# Shaping an antibody against nucleoid-associated protein CL889_04565

The target is nucleoid-associated protein CL889_04565, from the Terrabacteria group. Its binding site combines helical surfaces with loops near both ends of the chain.

Target sequence: MKWKQPQPKGNRNLLKQAQQIQSQIAKAQEEMDIAKVESSAGGGAVKVIATGKQTIDSITIDPSVIDAEDIDLLQDLIMTAVNDALEKSKALVNERMGAITGGLGLPGIL

Starting antibody Fv: VH: QVQLVQSGAEMKKPGASVKVSCKASGYTPEVNFTHWVRQAPGQGLEWMGWIFPNVGFTNYAQKFQDWVTMTRDTSINTAYMELRLRSDDTAVYYCARLEITDDSPSFVDWGQGTLVTVSS VL: DIQMTQSPSFLSASVGDRVTITCRASQGIDNFLAWYQQKPGKAPKLLIYAASNLYRGVPSRFGGSGSGTEFTLTISSLQPEDFATYYCQQLLTAPPTFGPGTKVEIK

Structure prediction before any mutation:
Amino acid sequence: MKWKQPQPKGNRNLLKQAQQIQSQIAKAQEEMDIAKVESSAGGGAVKVIATGKQTIDSITIDPSVIDAEDIDLLQDLIMTAVNDALEKSKALVNERMGAITGGLGLPGIL
Amino acid sequence: QVQLVQSGAEMKKPGASVKVSCKASGYTPEVNFTHWVRQAPGQGLEWMGWIFPNVGFTNYAQKFQDWVTMTRDTSINTAYMELRLRSDDTAVYYCARLEITDDSPSFVDWGQGTLVTVSS
Amino acid sequence: DIQMTQSPSFLSASVGDRVTITCRASQGIDNFLAWYQQKPGKAPKLLIYAASNLYRGVPSRFGGSGSGTEFTLTISSLQPEDFATYYCQQLLTAPPTFGPGTKVEIK
Repeated sequence: MKWKQPQPKGNRNLLKQAQQIQSQIAKAQEEMDIAKVESSAGGGAVKVIATGKQTIDSITIDPSVIDAEDIDLLQDLIMTAVNDALEKSKALVNERMGAITGGLGLPGIL
Repeated sequence: QVQLVQSGAEMKKPGASVKVSCKASGYTPEVNFTHWVRQAPGQGLEWMGWIFPNVGFTNYAQKFQDWVTMTRDTSINTAYMELRLRSDDTAVYYCARLEITDDSPSFVDWGQGTLVTVSS
Repeated sequence: DIQMTQSPSFLSASVGDRVTITCRASQGIDNFLAWYQQKPGKAPKLLIYAASNLYRGVPSRFGGSGSGTEFTLTISSLQPEDFATYYCQQLLTAPPTFGPGTKVEIK
């Protein structure tokens, strides 16, 4: 969504609009900090939940992929799921913040 | 009046990163976006992006999107700009504060600048 | 992105001269334009905001005009302390781009 210019000059009060954007960003960040995303690898054998802070909340591993003779497979599945969860976490935050900033024209900021 | 004080000059090699600080003091402004602007020797001013230090939300210029990271430490009113350096990134790096006066934005307060020299 | 240009790139003038610097935007920016003065080794300093409004503490010999795509900065009587580079900046839309600068030197 593209940044849009405010309506023509008058008492539109860009200062109040900037303060509103700051408030909306702060509120959205609080919501994202506790938000969770899920990813998986190996057909669901490894599941990872990440937070909007880009931390890992939990990892669940199906015992069927735990094999001492093939540790490389387990490591690959974990890395895949973790990296994907962290990417989804970044995408969630970016989408939420983009919805706040992309619909409002705010000269000098957006 | 807001005063912005930046960290000292740095000399780095290509491939290294630099982290420049910008400490704000004075009253708390009603609009609190910290902008970063750089200036290569003998060249003009180039906007890099801003951070909203209250929560750490950022907006980067497209050119810097994969190279810059802006962060902050709210406990000491300090914003940071970290840049993964290439040989052409020698510049003075400024932080600046946007102010809205009479319904118009401008960069009112500027840090003193931080020279980052990249040499091989 | 909105591209900003300035003319001249360089000028040489005497103390007391009237100096005019022009700034052009690649598309309309209403009056969302600022002018800055920068002396060697120093940070830029705000002179003019909203195209024509003198920032507090700036000497009255500085003036700005224009709207839309064409803007001017005027120094009515150049003083020795006015040797600097002058930049315009559009602040309508991100990235808030700067002009390339106009260097003013004493003759």

Numbering is sequential along each chain. Nothing here is measured; every structure and outcome is a prediction.

## Design 1

Heavy-chain Phe33 packs against target Gln22 and Ile109, and light-chain Phe32 against target Leu14 and Pro107. Does heavy-chain F33T + light-chain F32M hold the target more firmly than the start?

No, far less firmly, by prediction. No reliable pose emerges, perhaps because two broad hydrophobic rings are gone.

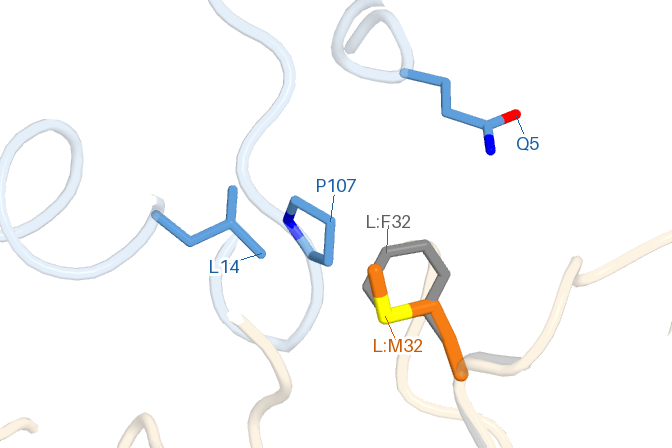
Light-chain F32M, overlaid on the earlier pose near target Leu14 and Pro107, with the old side chain gray, the new orange and target residues blue. Throughout, dashed lines are the polar contacts of just the one model drawn; the text counts only contacts that most of the models share.

## Design 2

Is heavy-chain F33L + light-chain L92N worth it, given Phe33's contacts and Leu92's packing on target Trp3?

Probably not; binding is predicted to fall. The placement is uncertain, and either a smaller side chain or a more polar one could cost packing.

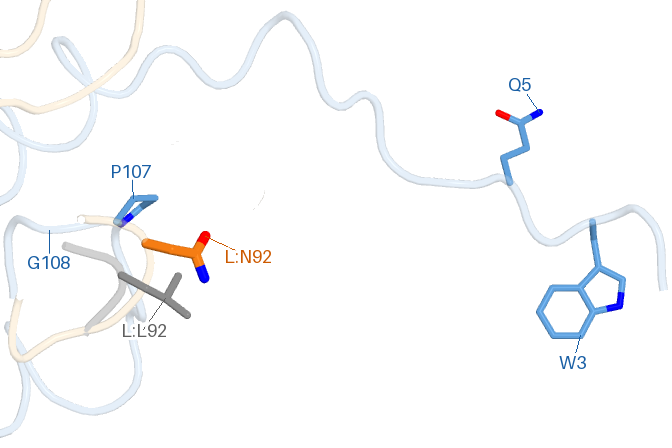
Light-chain L92N near target Trp3 and Pro107.

## Design 3

Heavy-chain Phe52 rests on target Gln22 and Ile25; light-chain Thr93 has no steady partner. Would heavy-chain F52L + light-chain T93K be worth keeping?

Yes, predicted binding improves, and this becomes the running best. Leucine keeps both contacts and lysine grazes target Leu110, which hardly explains the gain.

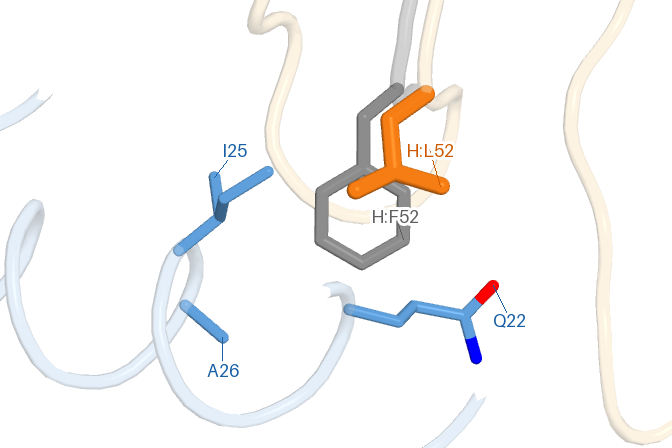
Heavy-chain F52L near target Gln22 and Ile25.

## Design 4

Heavy-chain Leu52 touches target Gln22 and Ile25, and heavy-chain Phe57 target Ile25 and Met97. Light-chain Phe32 meets target Leu14 and Pro107, while light-chain Leu91 bonds backbone to backbone with target Gly108. How would you rate heavy-chain L52F + F57L with light-chain F32Y + L91Y?

Very harmful, the prediction says. Both heavy-chain replacements keep their partners, but the pose shifts, Tyr32 disengages and Tyr91 trades the bond for packing on target Ile109. Heavy-chain Trp50 loses its bond to that residue's backbone, suggesting the tyrosines disturb the grip on the target's tail.

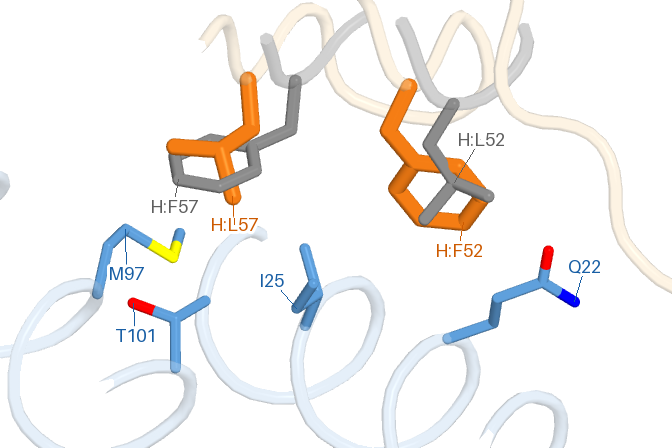
Heavy-chain F57L + L52F near target Gln22, Ile25 and Met97.

## Design 5

Heavy-chain Val31 and Ile100 cover target Leu14, Leu15 and Ala18 between them. Could heavy-chain V31T + I100P with light-chain F32L, also at target Leu14, weaken the interaction?

Yes, a large drop is predicted, with no dependable pose. All three swaps may thin the cover over this hydrophobic patch.

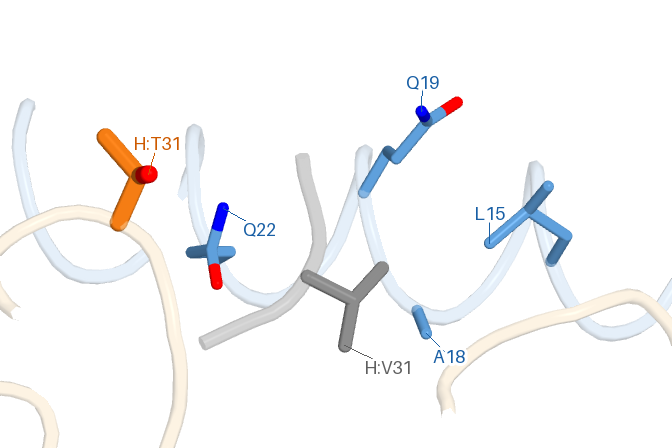
Heavy-chain V31T, overlaid on the earlier pose near target Leu15 and Ala18.

## Design 6

Heavy-chain Phe57, Leu98 and Ile100 touch target Met97, Gly108 and Leu15, respectively. Does heavy-chain F57S + L98F + I100V with light-chain F32I, beside target Pro107, bind more firmly than the running best?

No, predicted binding is much weaker and the arrangement unresolved. Shrinking three hydrophobic side chains while enlarging another plausibly spoils the fit.

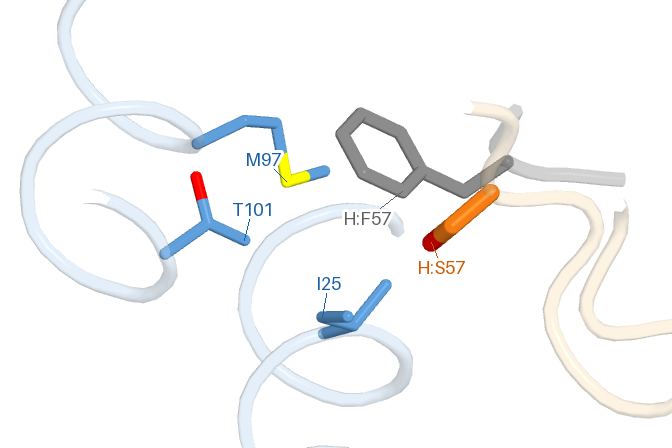
Heavy-chain F57S, overlaid on the earlier pose near target Ile25 and Met97.

## Design 7

Heavy-chain Ile100 and light-chain Phe32 pack on target Leu14, which heavy-chain Ser104 brushes. Is heavy-chain I100L + S104T with light-chain F32L worthwhile?

Probably not; weaker binding is expected. Leu100 keeps its contacts, but Thr104 and Leu32 turn to target Arg12, and hydrogen bonds to target Gln19 and Gln22 vanish. Leucine seems a poor substitute for the ring.

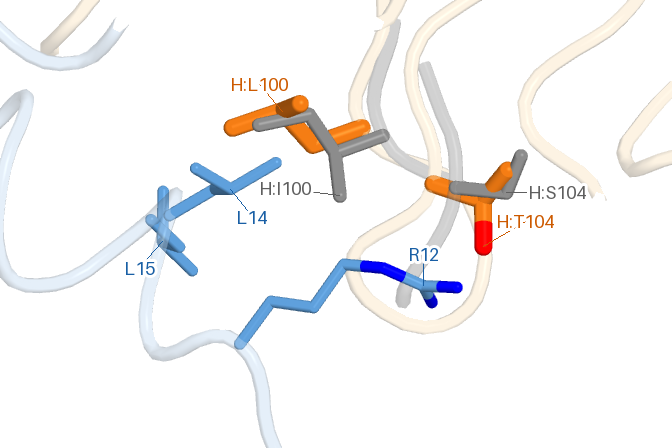
Heavy-chain I100L + S104T near target Arg12, Leu14 and Leu15, with the old binder overlaid on the new pose.

## Design 8

Heavy-chain Phe33 touches target Ile109, heavy-chain Leu52 target Gln22 and Ile25, and heavy-chain Asp103 bonds to target Leu14's backbone. Would heavy-chain F33Y + L52I + D103E with light-chain F32Y, beside target Pro107, be worth adopting?

No, modelled binding declines. Glu103 preserves the bond, but in a shifted pose Ile52 loses target Ile25, Tyr33 only skims the target and Tyr32 again disengages. Hydroxyls may suit these hydrophobic contacts poorly.

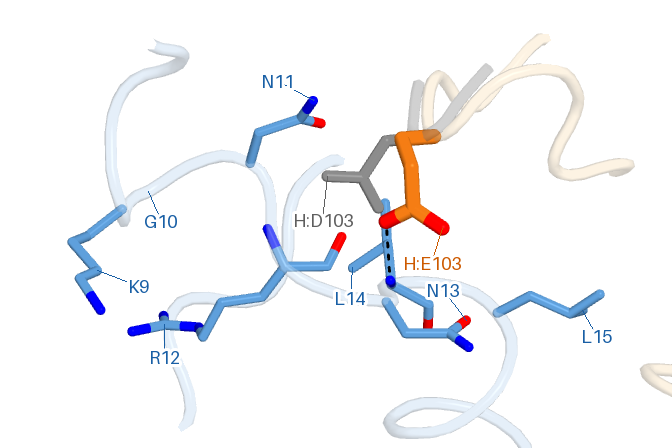
Heavy-chain D103E near target Lys9, Asn13 and Leu14.

## Design 9

Heavy-chain Leu52, Val55 and Phe57 line the target helix from Gln22 to Gln29; light-chain Leu91 bonds to target Gly108. How does heavy-chain L52Y + V55N + F57L with light-chain L91P rate?

Strongly harmful, by prediction, with no trustworthy pose. Proline may distort the bonding backbone, while asparagine offers less hydrophobic surface.

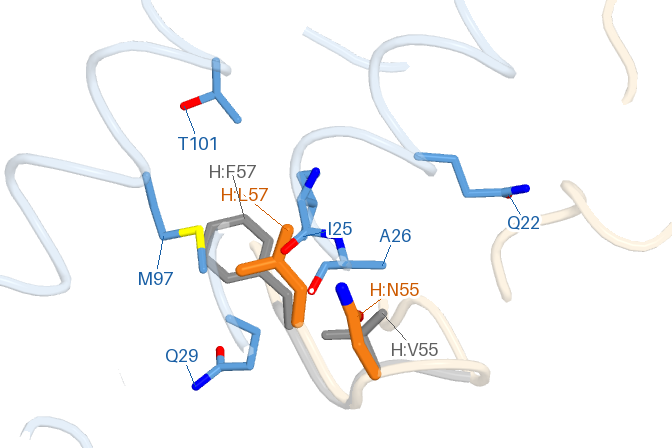
Heavy-chain V55N + F57L, overlaid on the earlier pose near target Ile25, Gln29 and Met97.

## Design 10

Heavy-chain Asn32's backbone bonds to target Gln22, heavy-chain Phe33 meets target Ile109, and light-chain Lys93 grazes target Leu110. Could heavy-chain N32S + F33Y with light-chain K93T weaken binding?

Yes, severely in the model, which finds no convincing arrangement. Every replacement of Phe33 has accompanied a loss, though never as a lone swap.

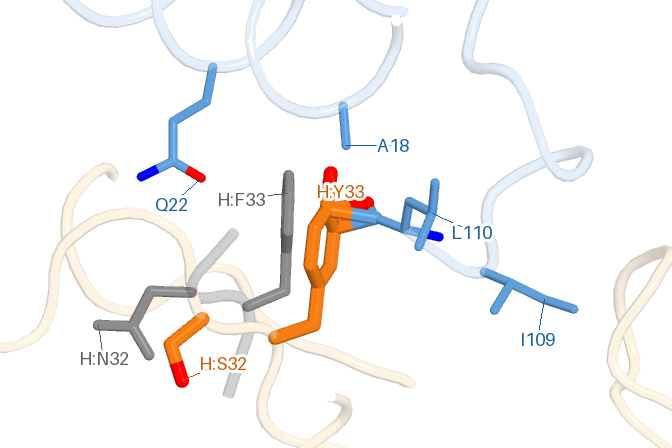
Heavy-chain F33Y + N32S near target Gln22 and Ile109.

## Design 11

Heavy-chain Val55 packs on target Ala26 and Gln29, and heavy-chain Asp103 touches target Lys9 and bonds to target Leu14's backbone. Does heavy-chain V55R + D103Q tighten the hold?

No, a far looser hold is predicted, and the pose is unsettled. Arginine may crowd the helix, and glutamine removes a negative charge near a basic loop.

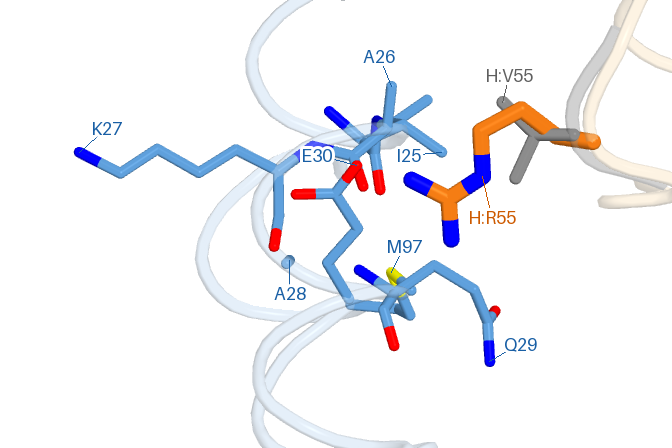
Heavy-chain V55R, overlaid on the earlier pose near target Ala26 and Gln29.

## Design 12

Heavy-chain Asn54, Ser106 and Phe107 lack steady partners; light-chain Leu92 skims the target's tail. Is heavy-chain N54G + S106R + F107L with light-chain L92N worth making?

Probably not; predicted binding falls sharply, leaving no clear pose. Direct contacts explain little, so altered loop shapes may be responsible.

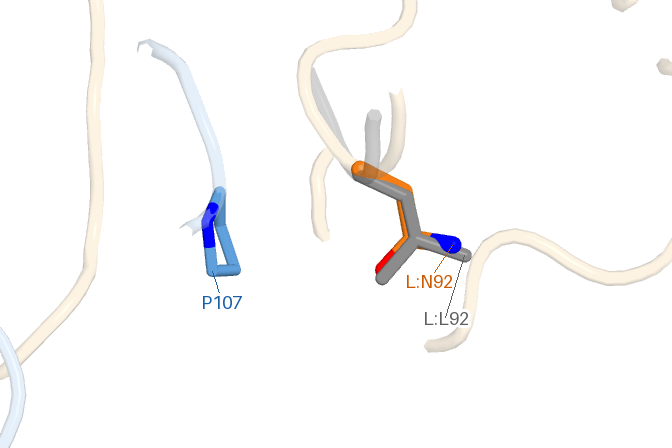
Light-chain L92N, overlaid on the earlier pose near target Pro107.

## Design 13

Heavy-chain Glu30 bonds to target Gln19 and Gln22; light-chain Asn31, Ser52 and Pro96 make no steady contact. Would heavy-chain E30D with light-chain N31D + S52D + P96L be worth keeping?

Yes, computed binding improves, making this the running best. Asp30 keeps only the backbone bond to target Gln22, but Asp31 forms salt bridges with target Lys9 and Arg12, and Asp52 with target Lys9. Leu96 packs on target Gly108, whose backbone gains a bond from heavy-chain His35. Charge pairing and a snugger tail could both contribute.

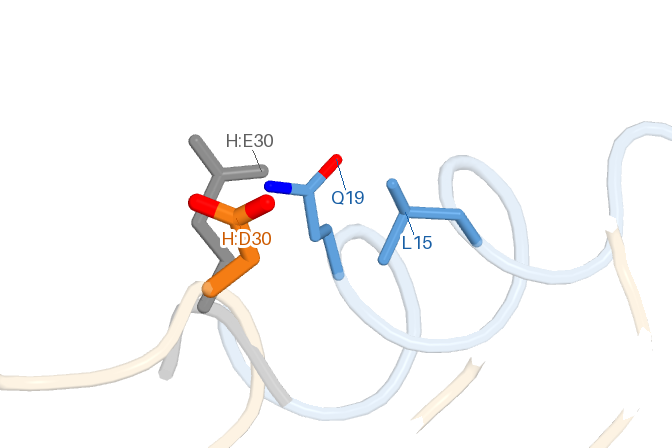
Heavy-chain E30D near target Leu15 and Gln19.

## Design 14

Heavy-chain His35 now bonds to target Gly108, while light-chain Asp30 has no steady partner. How would you rate heavy-chain H35T + light-chain D30Y?

Very harmful, according to the prediction. Tyr30 reaches target Gly10, but Thr35 loses the bond, probably being too short, and contacts with target Gln22 rearrange.

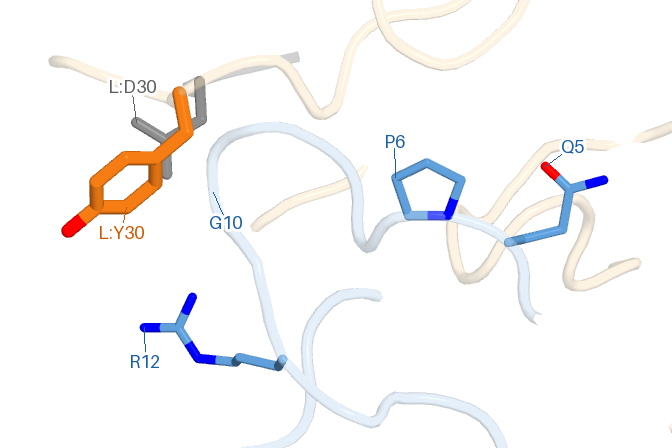
Light-chain D30Y near target Gly10 and Arg12.

## Design 15

Light-chain Asp31 pairs with target Lys9 and Arg12, beside the unengaged light-chain Asp30. Could light-chain D30S + D31N weaken the interaction?

Unlikely; predicted binding stays similar, and the running best stands. Neither new residue makes steady contact, so Asp31's salt bridges appear dispensable, perhaps because water competes for exposed charges.

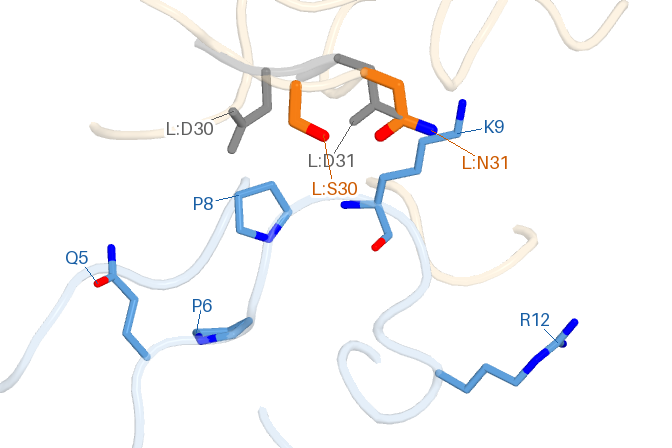
Light-chain D31N + D30S near target Lys9 and Arg12.

## Design 16

Heavy-chain Phe57 packs on target Ile25, Met97 and Thr101; heavy-chain Asn54 and light-chain Tyr55 lack steady contacts. Does heavy-chain N54K + F57Y with light-chain Y55E bind more firmly?

No, about as firmly, by prediction, so the swaps are dropped. Tyr57 retains target Ile25 and Met97, suggesting either ring serves, and the new charges find no partners.

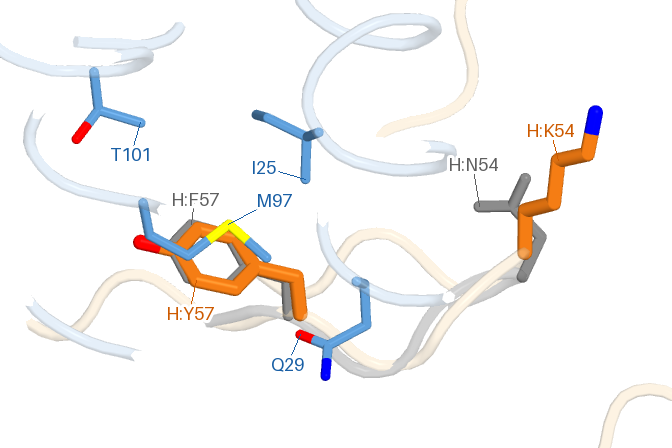
Heavy-chain F57Y + N54K near target Ile25, Gln29 and Met97.

## Design 17

Heavy-chain Asn32 bonds to target Gln22 through its backbone, and light-chain Asp30 remains unengaged. Is heavy-chain N32L + light-chain D30S worth it?

Not for binding; little change is expected, and the running best stays. Leu32 keeps the bond, which needs no particular side chain, and adds packing on target Gln22. Ser30 merely brushes target Arg12.

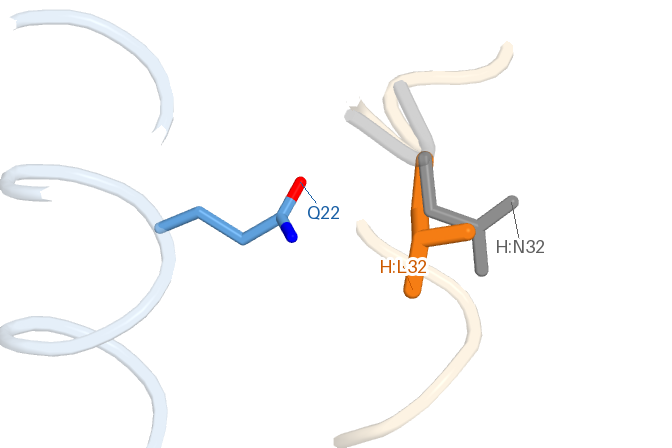
Heavy-chain N32L beside target Gln22.

## Design 18

Heavy-chain Leu52 touches target Gln22 and Ile25, heavy-chain Pro105 target Pro107 and Gly108, and light-chain Lys93 grazes target Leu110. Would heavy-chain L52I + P105V with light-chain K93R be worth adopting?

Yes, predicted binding improves, and all three swaps are kept. Ile52 retains target Ile25, Val105 target Pro107, and Arg93 its slight touch. The pose shifts, bringing heavy-chain Val31 onto target Gln22 and Ile25 and bonding heavy-chain Asp30's backbone to target Gln29. This reseating may explain the gain; L52I also appears in the weaker Design 8, so context likely matters.

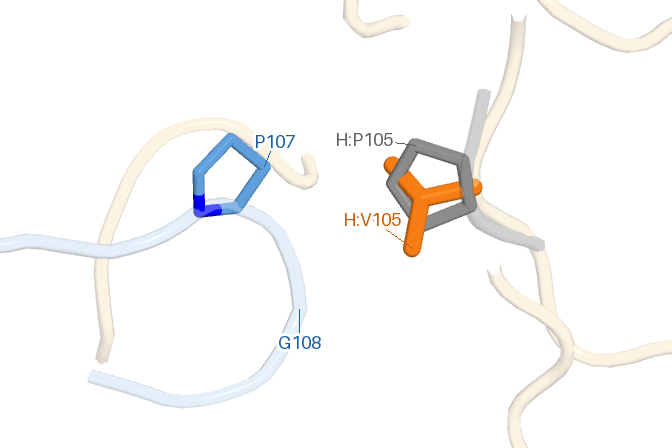
Heavy-chain P105V near target Pro107 and Gly108, with the old binder overlaid on the new pose.

## What the target wants

Design 18 is the overall best, predicted to bind far better than the start. It carries heavy-chain E30D + F52I + P105V and light-chain N31D + S52D + T93R + P96L.

Final sequence: VH: QVQLVQSGAEMKKPGASVKVSCKASGYTPDVNFTHWVRQAPGQGLEWMGWIIPNVGFTNYAQKFQDWVTMTRDTSINTAYMELRLRSDDTAVYYCARLEITDDSVSFVDWGQGTLVTVSS VL: DIQMTQSPSFLSASVGDRVTITCRASQGIDDFLAWYQQKPGKAPKLLIYAADNLYRGVPSRFGGSGSGTEFTLTISSLQPEDFATYYCQQLLRAPLTFGPGTKVEIK

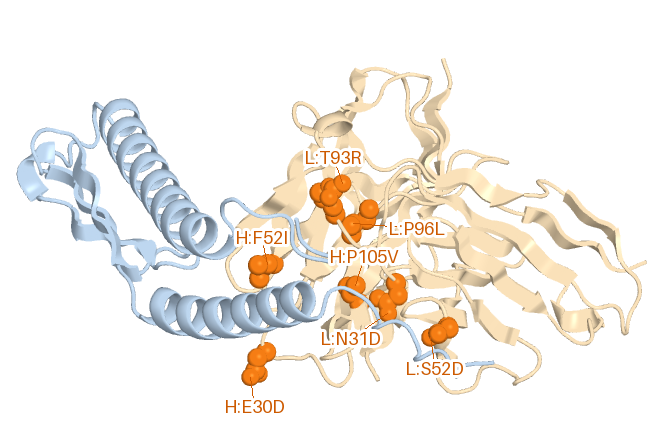
The final complex, target pale blue and binder pale orange, with side chains that differ from the start as orange spheres.

The predictions favor a close grip on the target's Pro107–Leu110 tail. Heavy-chain Trp50 and light-chain Leu91 and Ala94 hydrogen-bond to its backbone, while hydrophobic heavy-chain Phe33, Leu98, Ile100 and Val105 and light-chain Phe32 and Leu96 pack around it.

On the helices around target Ile25 and Met97, they favor aliphatic side chains at heavy-chain 31, 52 and 55 and an aromatic ring at 57. Acidic residues suit the region near target Lys9, although light-chain Asp31 appears optional.

They disfavor replacing heavy-chain Phe33 or light-chain Phe32, even with tyrosine, along with shortening heavy-chain His35, changing light-chain Leu91, or making heavy-chain 55 or light-chain 92 polar. These swaps all come in combinations, so individual blame remains an inference.